The binder covers a mostly nonpolar helical surface on a DUF2812 domain-containing protein from Bacillaceae. It is a nanobody of 113 residues, numbered here sequentially rather than by an antibody scheme. All structures and outcomes are computed, and no binding has been measured.

Target sequence: MKKQKDKRYISSGGLAFSEGKDMKKLSKLAKKGWILQSFAPLGYTLRKSNPRHLIYSLDYQDVPKAEMEGYYAIFRAGGWKPVCSAGGMHIFSAVPGMRPIYTGRSTIV

Starting nanobody: DVQLVESGGGLVQPGGSLRLSCAASESIASINAMAWYRQGPGEQRELVAVILINGGTDYADSVKGRFTISRDNAKNMVYLLMSNLRPEDTAVYYCNRNFKKPWGQGTQVTVSS

At the outset, the binder's A33 in CDR1 lies against the target's I74, and framework residue L47 covers G70. In CDR2, V50 meets the target's A73 and I74, L52 and D58 rest on A77, and D58 forms a salt bridge with R76. F99 in CDR3 reaches the target's V63, Y71 and I74. Each new design is compared with the working design, the best so far, which begins as this sequence.

The substitution F99G is predicted to be severely damaging. The phenylalanine spans the target's V63, Y71 and I74, whereas glycine has no side chain to cover them, and the complex can no longer be modelled reliably. Lost nonpolar contact and a more flexible CDR3 are both plausible causes.

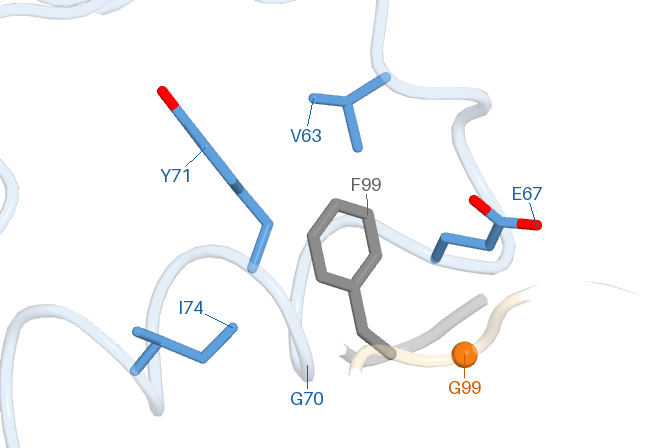
F99G, laid onto the earlier pose near the target's V63, Y71 and I74, with the old side chain gray, the new residue orange and target residues blue. Dashes in these pictures mark polar contacts in a single prediction; the text goes by what most predictions agree on, which may be fewer bonds.

N98L, one position earlier in CDR3, is predicted to be very harmful. The asparagine only grazes the target's I74, and with leucine the binder has no dependable placement. Leucine would seem a natural partner for isoleucine, so the contacts do not explain this result.

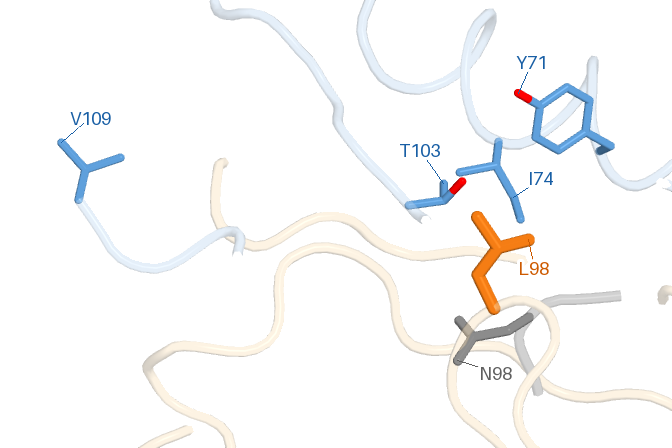
N98L beside the target's Y71, I74, T103 and V109.

With F99I, the change is predicted to be harmful. Isoleucine keeps the contact with the target's Y71 but loses those that phenylalanine makes with V63 and I74. Nonpolar character alone seems insufficient here, probably because a short, branched side chain cannot cover as much surface as a flat ring.

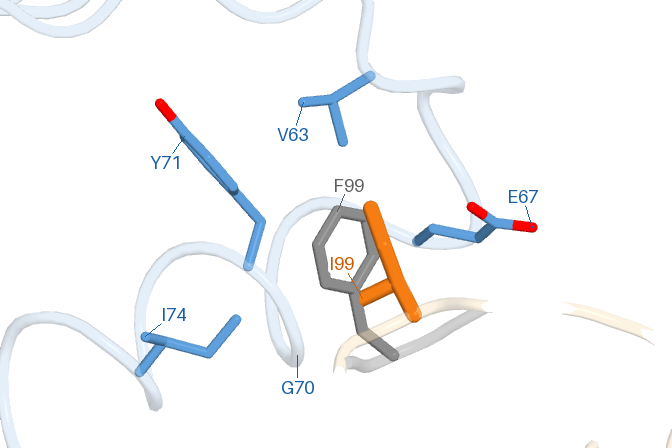
F99I among the target's V63, Y71 and I74.

In CDR2, G56D is predicted to be highly damaging. The glycine sits at the edge of the interface, just brushing the target's A77, and the aspartate variant yields no trustworthy complex. The loop may need glycine's backbone freedom, or a charge may be unwelcome so close to a methyl group.

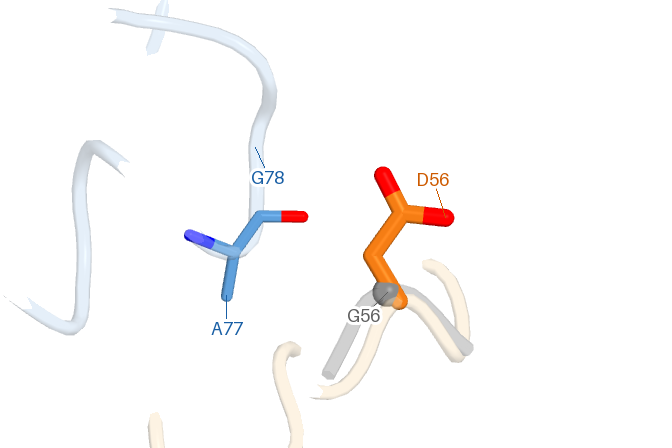
G56D, laid onto the earlier pose beside the target's A77 and G78.

N98Y is predicted to be strongly harmful. Tyrosine replaces the asparagine's marginal contact with the target's I74, and the binder's position becomes uncertain. The large ring may be hard to accommodate beside F99, although there are no reliable new contacts to confirm this.

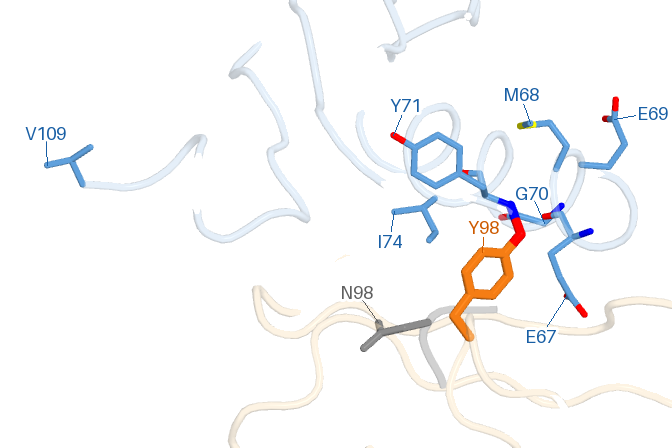
N98Y with the target's G70, Y71 and I74 among the surrounding residues.

The CDR2 substitution T57H is predicted to be very damaging. Threonine makes only glancing contact with the target's A77, yet with histidine no convincing complex emerges. So slight a contact hardly accounts for the loss, which might instead reflect threonine's role in shaping the neighboring backbone.

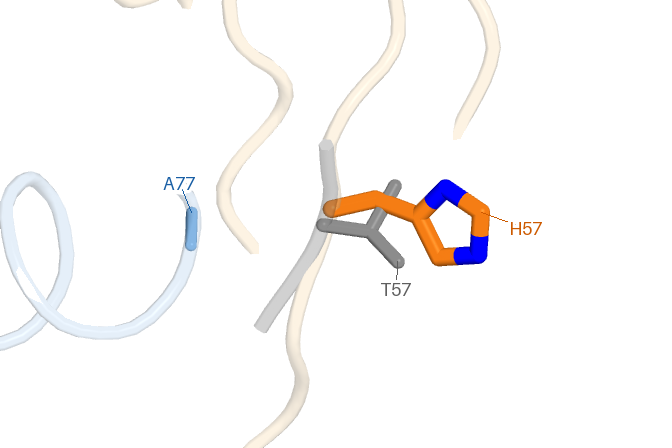
T57H, laid onto the earlier pose next to the target's A77.

For L52T, the effect is predicted to be severely harmful. The CDR2 leucine rests on the target's A77, while the threonine variant lacks a well-defined binding position. Threonine is shorter and carries a hydroxyl group, so it probably makes a poorer cover for this nonpolar part of the helix.

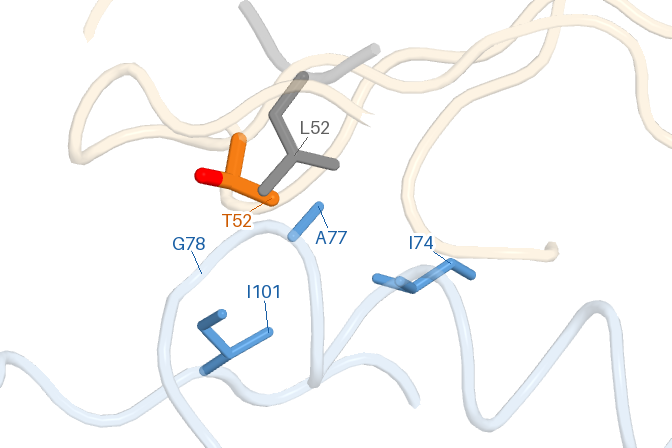
L52T near the target's I74, A77 and G78.

The combination L52I+N98L+K100Q is predicted to be advantageous. I52 keeps the contact with the target's A77 and adds I74. L98 lies against G70 and I74, which the asparagine at most grazed. In CDR3, Q100 gives up the lysine's faint contact with the target's Q61. Elsewhere, the binder's A33 eases away from I74 and L47 loses its hold on G70.

Better nonpolar coverage of the helix may explain the gain, but no single substitution can take the credit. N98L is predicted to be very harmful alone, so its effect evidently depends on its companions. All three substitutions enter the working design.

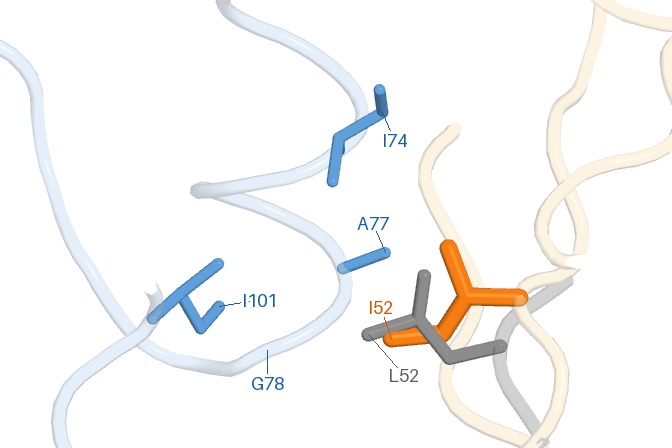
The L52I substitution of this design, with the target's I74, A77, G78 and I101.

On this background, F99R is predicted to be highly damaging. The phenylalanine now lies across the target's E67, G70, Y71 and I74, and arginine leaves the complex poorly defined. Although arginine could in principle pair with E67, a flexible, charged side chain appears to be no replacement for the ring.

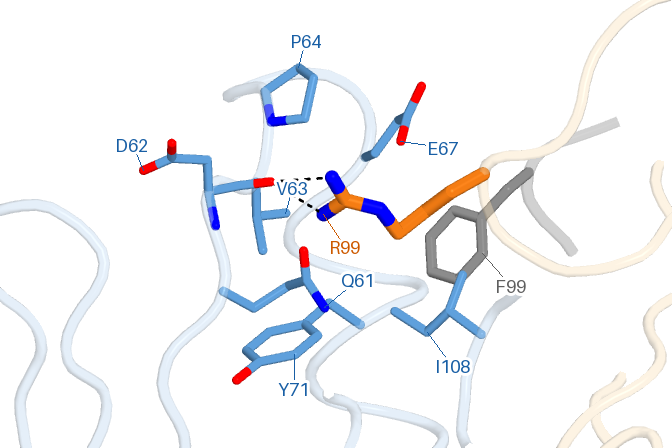
F99R near the target's Q61, V63, E67 and Y71.

Together, A33L+V50T+D58E are predicted to be very harmful. Before the change, A33 skims the target's I74, V50 rests on A73, and D58 lies along A73, R76 and A77 while pairing with the arginine's charge. Afterward, no placement is credible. Added bulk at 33, a hydroxyl at 50 or a longer acid at 58 could each be responsible.

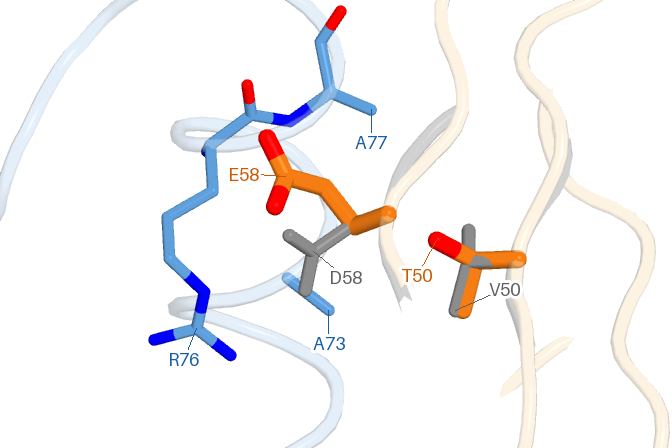
D58E and V50T, laid onto the earlier pose beside the target's A73, R76 and A77.

A33L+I52Y+T57V is predicted to be severely damaging. I52 covers the target's I74 and A77, while A33 lightly touches I74 and T57 lightly touches R76 and A77. The variant cannot be positioned with any certainty. Larger side chains at 33 and 52 may crowd the helix, but their effects cannot be separated from each other or from T57V.

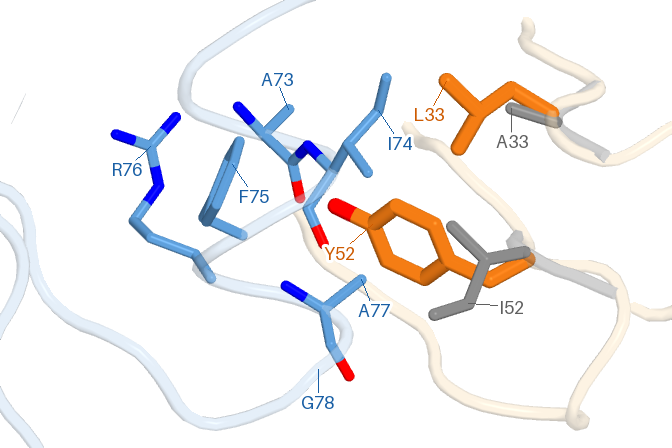
I52Y and A33L, laid onto the earlier pose near the target's I74 and A77.

F99Y is predicted to be strongly harmful. Tyrosine adds only a hydroxyl to the ring that meets the target's E67, G70, Y71 and I74, yet the model no longer settles on a dependable complex. The hydroxyl may lack room or a hydrogen-bonding partner. Taken with glycine, isoleucine and arginine, this suggests that the site prefers a ring that is both flat and wholly nonpolar.

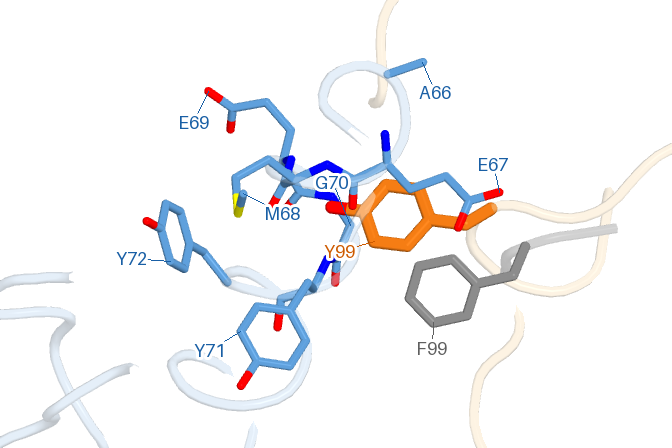
F99Y, laid onto the earlier pose by the target's E67, G70 and Y71.

In CDR1, N32L is predicted to be helpful. The asparagine has no consistent partner on the target, whereas leucine reaches I74. The binder also moves on the surface, and its A33 regains close contact with I74. The benefit probably comes from enclosing this hydrophobic side chain more fully, though the repositioning may contribute. L32 joins the working design.

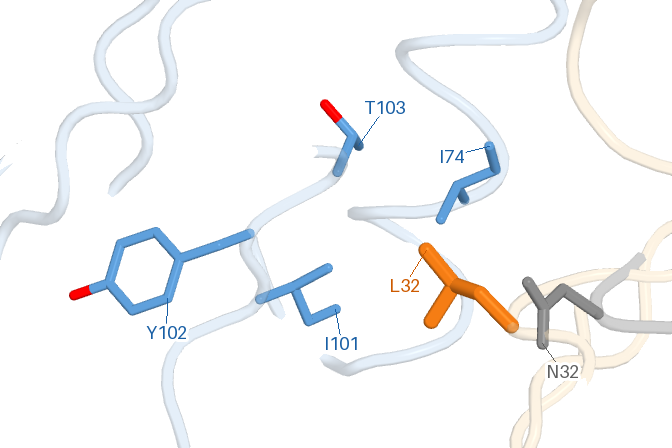
N32L with the target's I74, I101, Y102 and T103.

I52D is predicted to be very damaging. Isoleucine covers the target's I74 and A77, and with aspartate the docked arrangement becomes unreliable. Burying a carboxylate against hydrocarbon groups costs hydration and offers no pairing in return. As with threonine, the likely lesson is that position 52 needs an aliphatic side chain without polar groups.

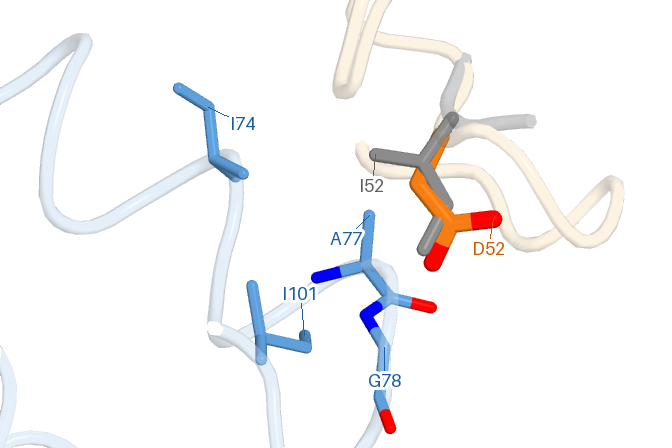
I52D beside the target's I74, A77 and I101.

The substitution D58Y is predicted to be highly harmful. Aspartate lies against the target's A73, R76 and A77 and forms the salt bridge with R76. Tyrosine keeps no lasting contact with the target, and the binder adopts a different position. Both the lost charge and the added bulk could matter.

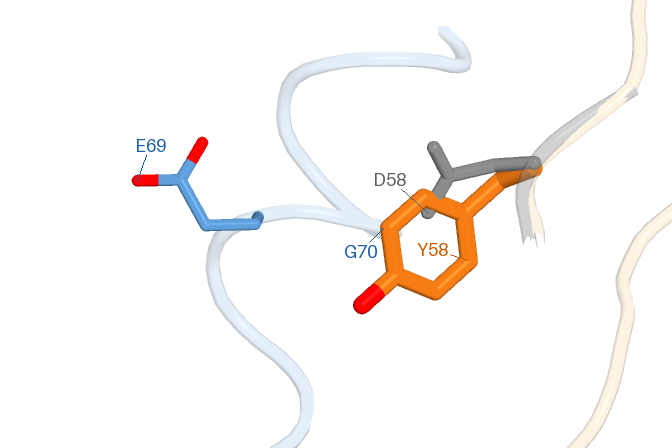
D58Y near the target's E69 and G70, with the old binder laid onto the new pose.

Back in CDR3, L98E is predicted to be advantageous. Leucine sits against the target's I74, while glutamate only brushes it, and the neighboring F99 gains a contact with the target's T103. The glutamate has no evident charged partner, so the benefit may be indirect, through the way CDR3 presents its phenylalanine. E98 is carried into the working design.

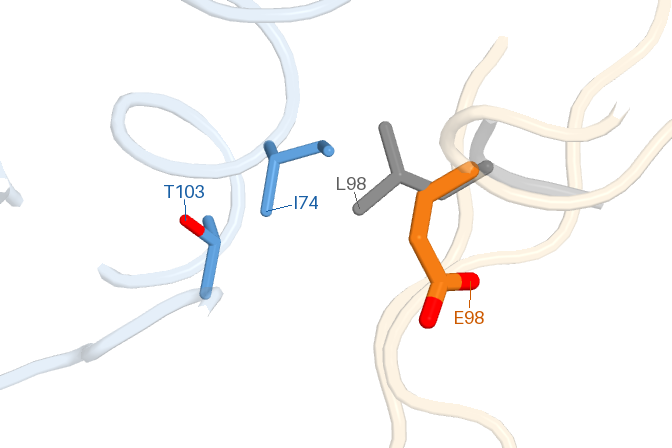
L98E with the target's I74 and T103.

L32F+V50P+D58V is predicted to be severely damaging. In the working design, L32 nestles among the target's I74, I101 and T103, V50 covers A73 and I74, and D58 lies along A73, R76 and A77. The variant gives no reliable complex. Phenylalanine may overfill the space at 32, proline may distort the strand at 50, and valine removes the acid near R76, but the outcome cannot be assigned to any one of them.

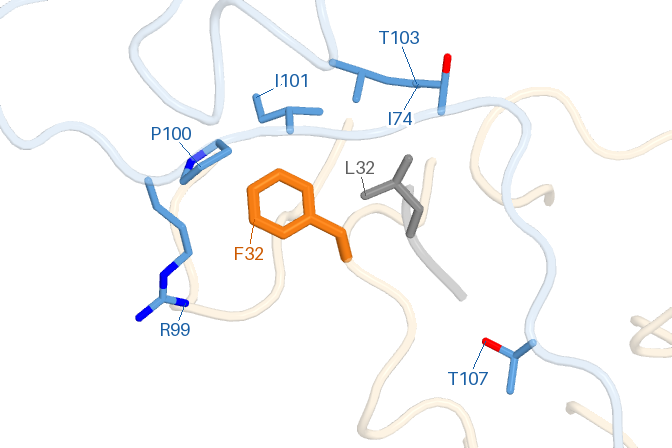
The L32F substitution of this design, near the target's I74, I101 and T103.

The best design overall carries N32L+L52I+N98E+K100Q relative to the start. It is predicted to bind far better than the starting nanobody, and its interface is modelled with confidence.

Final nanobody: DVQLVESGGGLVQPGGSLRLSCAASESIASILAMAWYRQGPGEQRELVAVIIINGGTDYADSVKGRFTISRDNAKNMVYLLMSNLRPEDTAVYYCNREFQKPWGQGTQVTVSS

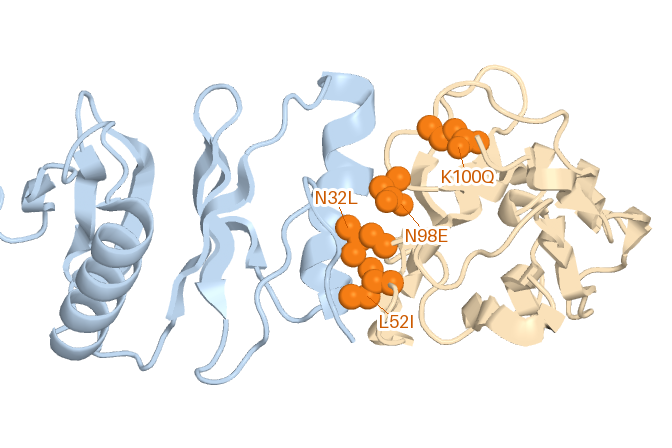
The whole final complex, with the target pale blue, the binder pale orange and the side chains that differ from the start as orange spheres.

The predictions favor a binder that surrounds the target's I74 and covers the neighboring A73 and A77 with small or medium aliphatic side chains. The binder's L32, A33, V50 and I52 fill this role, with L47 over the target's G70. Leucine at 32 also extends the interface to the target's loop residues I101 and T103.

At binder position 99, phenylalanine is preferred to every alternative tried, and in the final model it meets the target's Q61, Y71 and T103. At 58, the predictions favor keeping aspartate beside the target's R76, although their salt bridge is not evident in the final model. At 98, glutamate is preferred to leucine once the other substitutions are present. The binder's I53 and N54 also touch the target's V109, and its K101 forms a salt bridge with the target's E67, but these positions are untested.

The predictions argue against polar or charged side chains at binder position 52, aromatic ones at 58 and 98, and the substitutions G56D and T57H at the rim. Enlarging A33 and altering V50 appear only in damaging combinations, so the case against them is weaker. On this target, modelled binding depends on closely fitted nonpolar contact, and adding bulk or hydrophobicity does not by itself provide it.